# Design review: a minibinder against a DUF1934 domain-containing protein

The target is a DUF1934 domain-containing protein from Mycoplasma struthionis.

Target sequence: MYLKYLLLSSNQNIEPSFESDYLKYTEETEGEFIVIKYKDLENNEASLRVSNNEAQIIFNGNKMDLALKRKVSNTFYFGEIKITFDCFLTSIVVKNKIIELNYDLLQNDTIIVSNIARFEFYKEKGGQLK

Starting binder sequence: NERFENASPFQQYLVRLAARALKEHLAEAQRLRDAGDEEGLDELRETLEQAREEVRAGLRWLYGGDVDPDVAARN

In silico complex, binder last:
Amino acid sequence: MYLKYLLLSSNQNIEPSFESDYLKYTEETEGEFIVIKYKDLENNEASLRVSNNEAQIIFNGNKMDLALKRKVSNTFYFGEIKITFDCFLTSIVVKNKIIELNYDLLQNDTIIVSNIARFEFYKEKGGQLK
Amino acid sequence: NERFENASPFQQYLVRLAARALKEHLAEAQRLRDAGDEEGLDELRETLEQAREEVRAGLRWLYGGDVDPDVAARN
């Protein structure tokens, strides 16, 4: 069982977009949440936790909390860099083979970038969506 | 240079987000200046300074020196 994740940005000045390789994952249910756990391209622990109205993505030692139609403040770190955004989740799509999160990153009520985080689930490497 | 080439894709992305944010705030500052909105410029001051520091810190980490953040944000 494999996933690919993609980060797609809709702003004209968007760089970069990410597309992973096929990554092994586990899936479990915790109450109303689907919980997906995997290791990223750099072998760090990563996860996606999603319900019908909120989500959490853990990646590269950072955490992003998202709530549908609500601003949530998140701070991202690497090295000595710290940057804070208000994150506004505009939609959650949960299908049999795809989880997709659309969200904006804002500072001072200005949209800096609009992102689509997309997780695709496969039974086999190089297969079609199952 | 060499540190940037060895930075992970996520680290590069965060620095680009910081630069993008500064670019957006500089554009807003210019709009306020053109409109003569001194109150709006005063309200934006802390946001601009924070955005500059984020870019400065990111570029210091990648290149090991100080770079003018406003110039970096143009690119």

All structures and binding effects here are model predictions, and experiments might show something different.

## Binder helix 3 and the target strand around Ile83

Trial 1 makes two mutations in the binder, Phe4→Met and Glu54→Tyr, and is predicted to be neutral against the starting design, which remains the baseline. Position 4, in helix 1, has no stable contact with the target as either residue. In helix 3, Glu54 rests against target Ile83. Tyrosine keeps that contact, reaches target Lys82 and hydrogen-bonds to the backbone of target Thr84, while binder Trp61 loses its contact with target Phe78. The gains and the loss may offset each other.

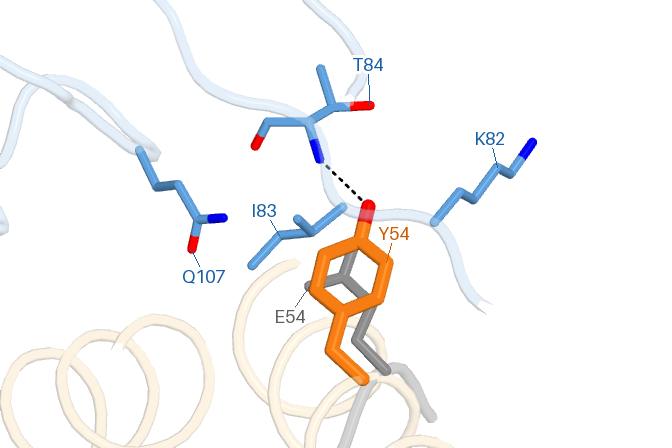
Glu54→Tyr, with the old side chain in gray, the new one in orange, and target Lys82, Ile83, Thr84 and Gln107 in blue. Each close-up shows one of several predicted models, with close polar atoms joined by dashes; the text counts only contacts that most of the models share.

In trial 2, His25→Asn is combined with Glu54→Lys, and predicted affinity falls sharply. In the baseline, His25 in helix 2 lies against target Gln107 and hydrogen-bonds to it. The variant has no reliable modelled binding mode, so its contacts are unknown. Asparagine may be too short to replace histidine, and lysine reverses a charge near target Lys82, but the two effects cannot be separated.

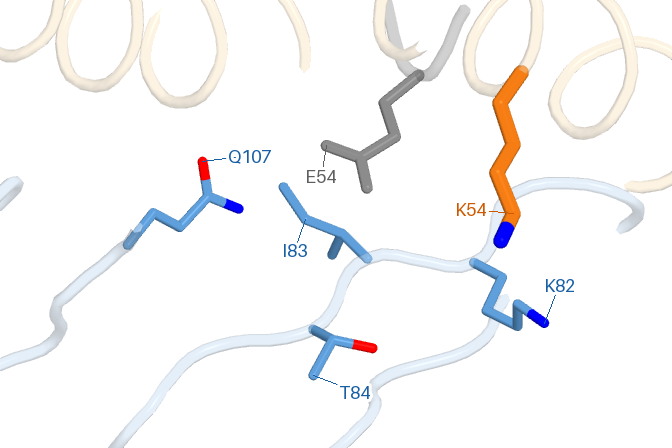
Glu54→Lys laid onto the baseline pose, beside target Lys82, Ile83, Thr84 and Gln107.

Trial 3 pairs Glu54→Tyr with Trp61→Phe and leaves predicted affinity about the same. Tyr54 makes the same contacts as in trial 1. Farther along helix 3, Phe61 preserves the tryptophan's contact with target Phe78 and also touches target Gly79. A smaller aromatic ring seems acceptable there, but the added contacts bring no clear advantage, and neither mutation is kept.

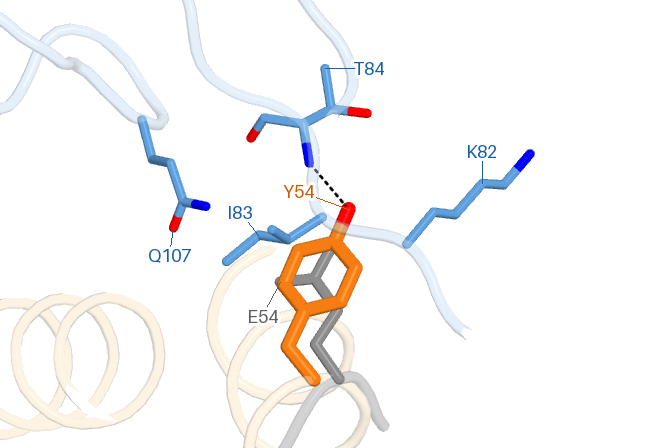
Glu54→Tyr beside target Lys82, Ile83, Thr84 and Gln107.

## Binder helix 2 near target Ile112 and Ile83

Trial 4, Ala21→Glu with Lys23→Thr, is strongly disfavored by the calculation. The methyl group of binder Ala21 sits against target Ile112, whereas binder Lys23 makes no lasting target contact. The variant cannot be placed on the target with confidence. Position 21 is the likelier cause, since a larger, charged side chain would have to shed water and find room against a hydrophobic surface. Threonine could also destabilize the helix.

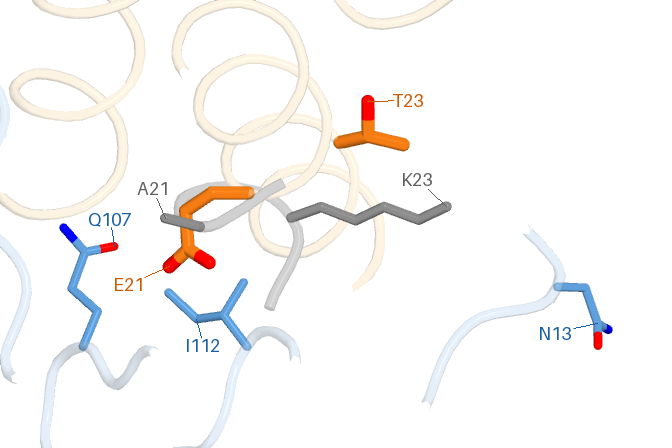
Ala21→Glu and Lys23→Thr, with target Asn13, Gln107 and Ile112.

With Ala18→Trp and Arg20→Ser in trial 5, predicted affinity decreases greatly. In the baseline, binder Ala18 just grazes target Ile83, and binder Arg20 lies along target Ile112. No dependable complex emerges for the variant. Tryptophan may crowd the interface, serine may be too short to cover the isoleucine, or both may contribute.

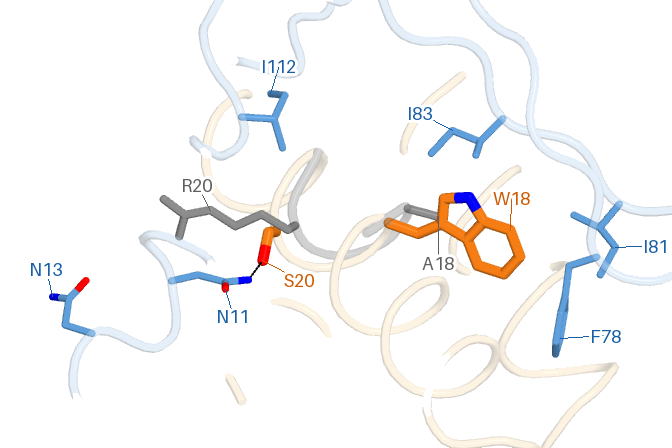
Arg20→Ser and Ala18→Trp, with target residues including Phe78, Ile81, Ile83 and Ile112.

Trial 6 makes the single mutation Glu24→Leu, and predicted affinity rises. The glutamate touches target Ile112, and leucine holds that contact while adding target Thr110. A nonpolar side chain probably suits this patch because it can cover the isoleucine and the threonine's methyl group without bringing a charge against them. The Leu24 design becomes the baseline.

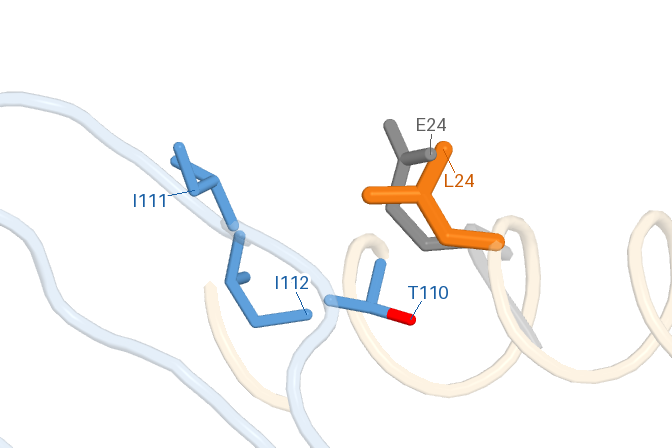
Glu24→Leu beside target Thr110, Ile111 and Ile112.

Ala21→Thr and His25→Asn, made together in trial 7, are predicted to be strongly deleterious. They replace binder residues that touch target Ile112 and Gln107, respectively, and the variant's position on the target is uncertain. Threonine is bulkier than alanine and less suited to a helix, while asparagine lacks the flat ring of histidine. Asn25 also appears in trial 2, but it is tested alone in neither case.

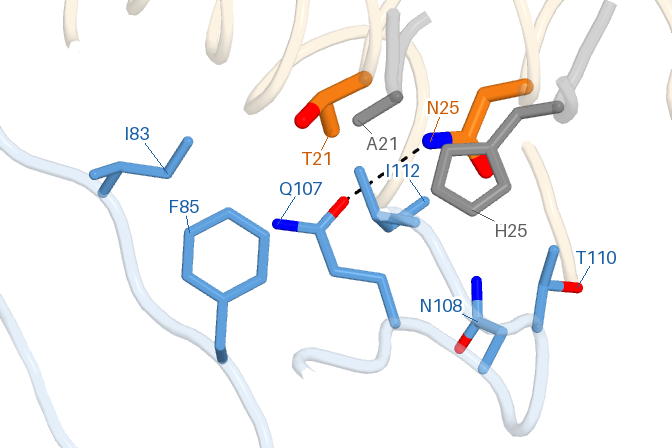
His25→Asn and Ala21→Thr, with target residues including Phe85, Gln107, Thr110 and Ile112.

Trial 8 introduces Ala18→Ser, which is predicted to be neutral. Serine, like alanine, only brushes target Ile83. The position appears to accept a small polar group without gaining anything from it, and the baseline keeps Ala18.

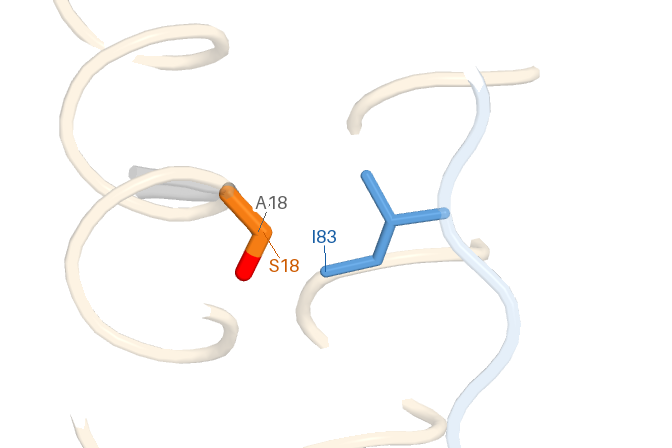
Ala18→Ser beside target Ile83.

## The target surfaces around Leu7, Ile81 and Phe59

Trial 9 combines Tyr13→Asn with Leu44→Ile, and predicted affinity falls. Binder Tyr13, early in helix 2, lies against target Leu7 and Ser17 and hydrogen-bonds to target Asn115. Asparagine keeps none of these interactions, and binder Trp61 also loses a contact with target Gly79. Position 44 in helix 3 only skims target Asn108 before and after, so the missing tyrosine is the more plausible cause.

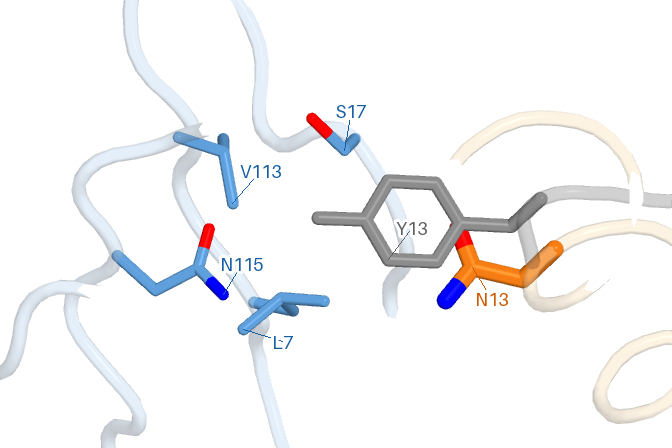
Tyr13→Asn beside target Leu7, Ser17, Val113 and Asn115.

Ala18→Phe with Thr47→Val, in trial 10, is disfavored by the calculation. Both new side chains make fuller contact than the old ones: Phe18 with target Ile81 and Ile83, and Val47, in helix 3, with target Asn108. Binder Phe10 also gains target Phe78. However, binder Gln11 and Val15 lose that same residue, and binder Trp61 loses target Gly79. A large ring at position 18 may disturb the surrounding fit, which would agree with trials 5 and 8, although the valine could share the responsibility.

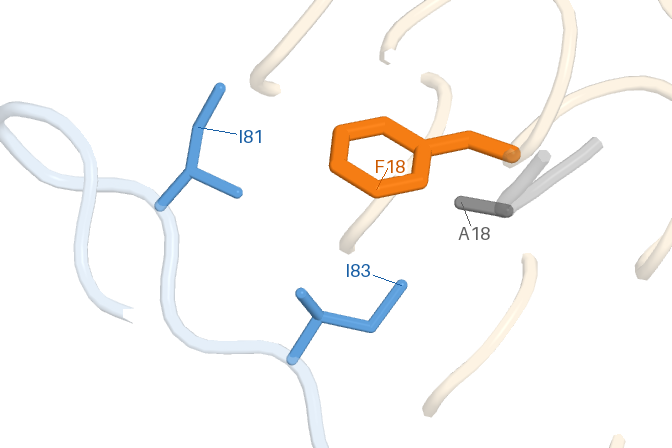
Ala18→Phe beside target Ile81 and Ile83.

In trial 11, Ala57→Val leaves predicted affinity essentially unchanged. This helix 3 position goes from a glancing touch to closer packing against target Ile81. The extra hydrophobic contact may be too small to matter, or may be offset by valine's weaker preference for helices. The baseline keeps Ala57.

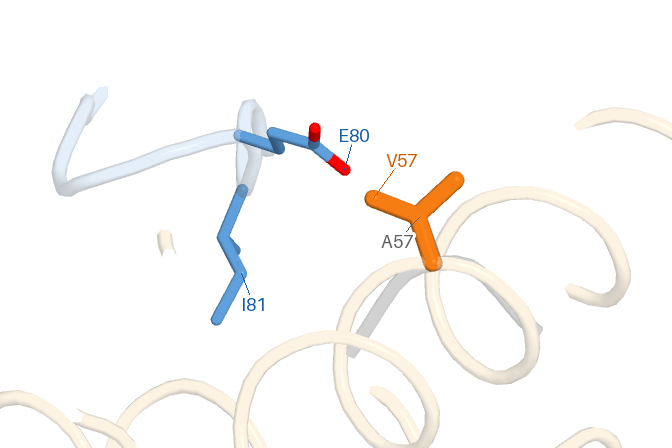
Ala57→Val beside target Glu80 and Ile81.

Trial 12 tests Tyr13→Ser alone, and the mutation is predicted to be deleterious. The contacts with target Leu7 and Ser17 disappear, along with the hydrogen bond to target Asn115. Elsewhere, binder Leu14 loses target Phe78 and binder Trp61 loses target Gly79. Together with trial 9, this suggests that short polar side chains cannot span the gap that tyrosine fills. Neither trial separates the value of its ring from that of its hydroxyl.

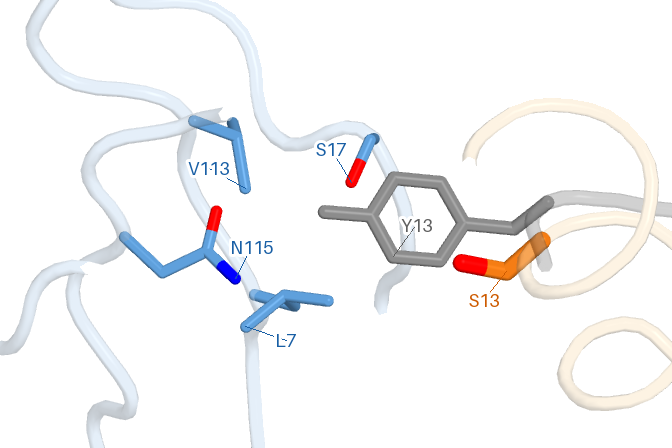
Tyr13→Ser beside target Leu7, Ser17, Val113 and Asn115.

When trial 13 introduces Glu54→Gln and Gly58→Phe, predicted affinity increases. Glutamine touches target Ile83 just as glutamate does. At position 58 in helix 3, glycine hardly reaches target Ile81, whereas phenylalanine lies against both it and target Phe78. Binder Phe10 gains target Asn60, while binder Leu14 and Val15 lose target Phe78 and binder Trp61 loses target Gly79. The new ring plausibly fills a hydrophobic gap, and replacing glycine may steady the helix, though this trial does not isolate it. Both mutations enter the baseline.

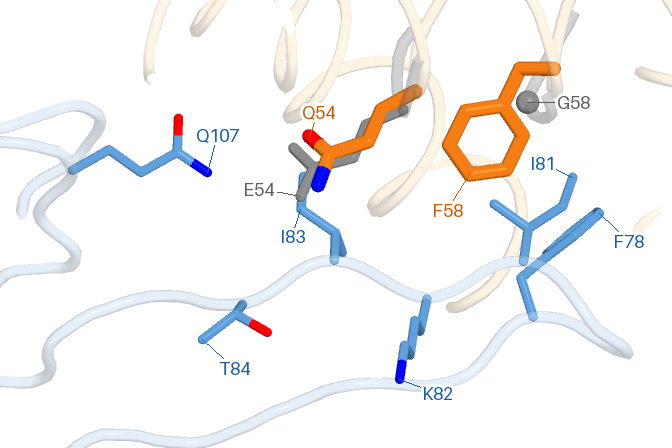
Glu54→Gln and Gly58→Phe, with target residues including Phe78, Ile81, Ile83 and Gln107.

Trial 14 brings Phe10→Thr and Thr47→Ser, and predicted affinity decreases. Near the start of helix 2, binder Phe10 touches target Phe59, Asn60, Asn62 and Phe76, while threonine manages only a faint contact with Phe59. Ser47 preserves the contact with target Asn108, but the hydrogen bond between binder His25 and target Gln107 is lost. Removing a ring from a partly aromatic patch is the simplest explanation, though a contribution from Ser47 cannot be excluded.

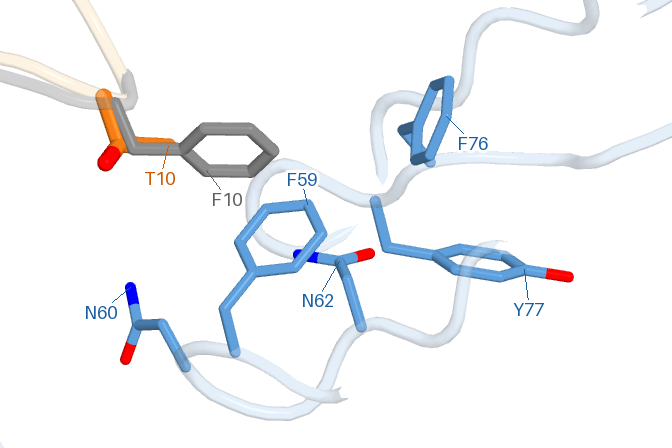
Phe10→Thr among target Phe59, Asn60, Asn62, Phe76 and Tyr77.

## Both binder helices around target Gln107

Trial 15, Gln54→Glu with Val55→Phe, is predicted to be beneficial. The restored glutamate keeps the contact with target Ile83 and adds hydrogen bonds to target Gln107 and the backbone of target Thr84. Binder Trp61 also gains target Ile81. Position 55 has no stable target contact as either residue. Because Glu54 lacks these hydrogen bonds in the starting design, its new surroundings, including Phe55 and Phe58, may position it more favorably. Both mutations are carried into the baseline.

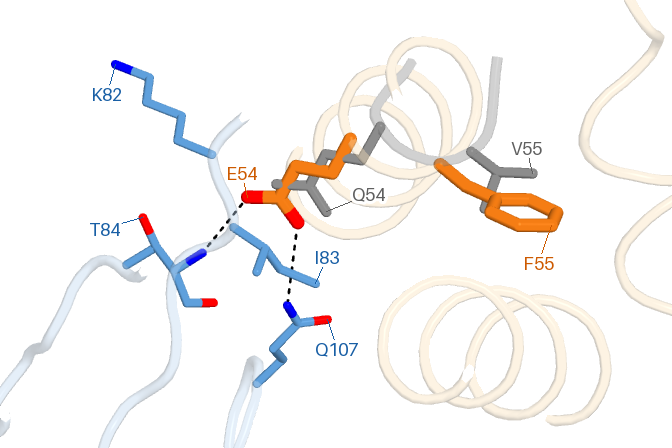
Gln54→Glu and Val55→Phe, with target Lys82, Ile83, Thr84 and Gln107.

His25→Lys is the only mutation in trial 16, and predicted affinity falls steeply. Lysine still hydrogen-bonds to target Gln107 but does not pack against it as histidine does. Binder Glu54 loses its bond to the backbone of target Thr84, while binder Leu14 and Leu17 gain target Phe78 and Leu105, respectively. A hydrogen bond alone thus seems insufficient at position 25. The compact ring may matter, or a flexible positive side chain may disturb the nearby polar network.

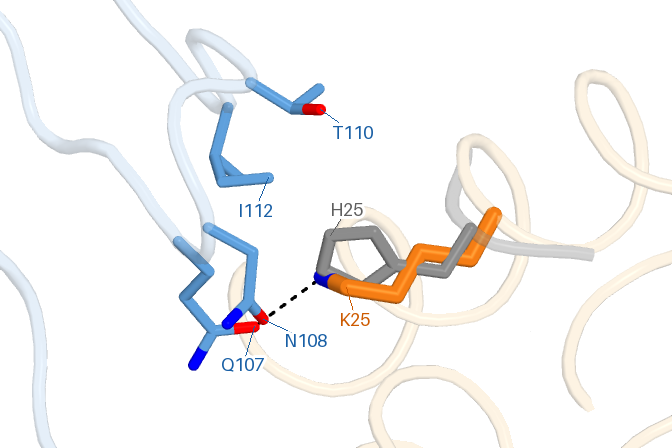
His25→Lys beside target Gln107, Asn108, Thr110 and Ile112.

Trial 17 joins Ala21→Arg with Phe58→Ser, a pair that the calculation strongly disfavors. The variant yields no trustworthy bound structure. Arginine puts a long, charged side chain where alanine fits against target Ile112, and serine removes the ring that covers target Phe78 and Ile81. Either could account for the result, and the baseline is unchanged.

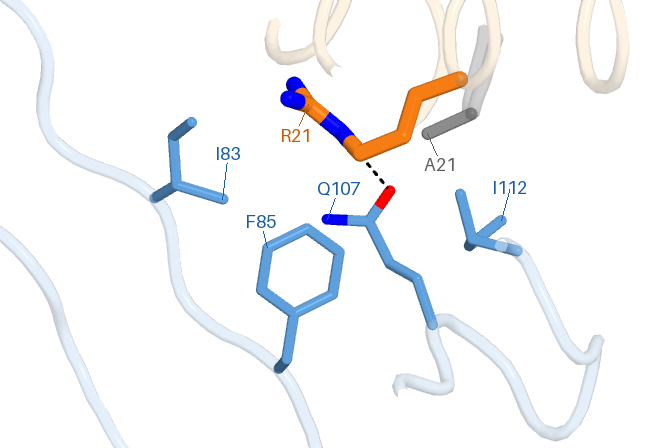
Ala21→Arg, with target Ile83, Phe85, Gln107 and Ile112.

## The interface as a whole

The best design is the one from trial 15. It differs from the start by Glu24→Leu, Val55→Phe and Gly58→Phe, with position 54 back at glutamate. The calculation favors it by a large margin over the starting design and models its interface with confidence.

Final binder sequence: NERFENASPFQQYLVRLAARALKLHLAEAQRLRDAGDEEGLDELRETLEQAREEFRAFLRWLYGGDVDPDVAARN

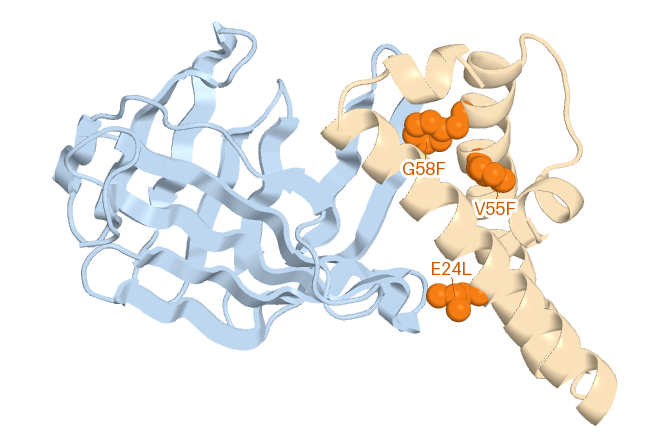
The final complex, with the target in pale blue, the binder in pale orange and the side chains that differ from the start as orange spheres.

The predictions favor a binder that lays helices 2 and 3 across the target's largely hydrophobic strands. Early in helix 2, they favor aromatic side chains: Tyr13, which packs against target Leu7, Ser17 and Phe18 and hydrogen-bonds to target Ser9 and Asn115, and probably Phe10 beside target Phe59. Binder Pro9, Gln11, Leu14 and Leu17 add further contacts but are untested. Around target Ile112, the favored arrangement has a nonpolar Leu24, a small Ala21 and a long Arg20, although the evidence for the last two comes from paired mutations. Histidine is favored at position 25, where it both packs against and hydrogen-bonds to target Gln107.

On helix 3, the predictions favor aromatic rings at positions 58 and 61 over target Phe78 and Ile81, together with a hydrogen-bonding Glu54 and its neighbor Phe55, whose role, if any, appears indirect.

The calculation disfavors short polar residues at binder position 13 and lysine at 25. Paired mutations also argue against enlarging or charging position 21, placing a bulky ring at 18, using asparagine at 25 or lysine at 54, and removing the rings at 10 or 58. Added contacts alone do not reliably raise predicted affinity, so a larger side chain is best judged by what it displaces as well as by what it touches.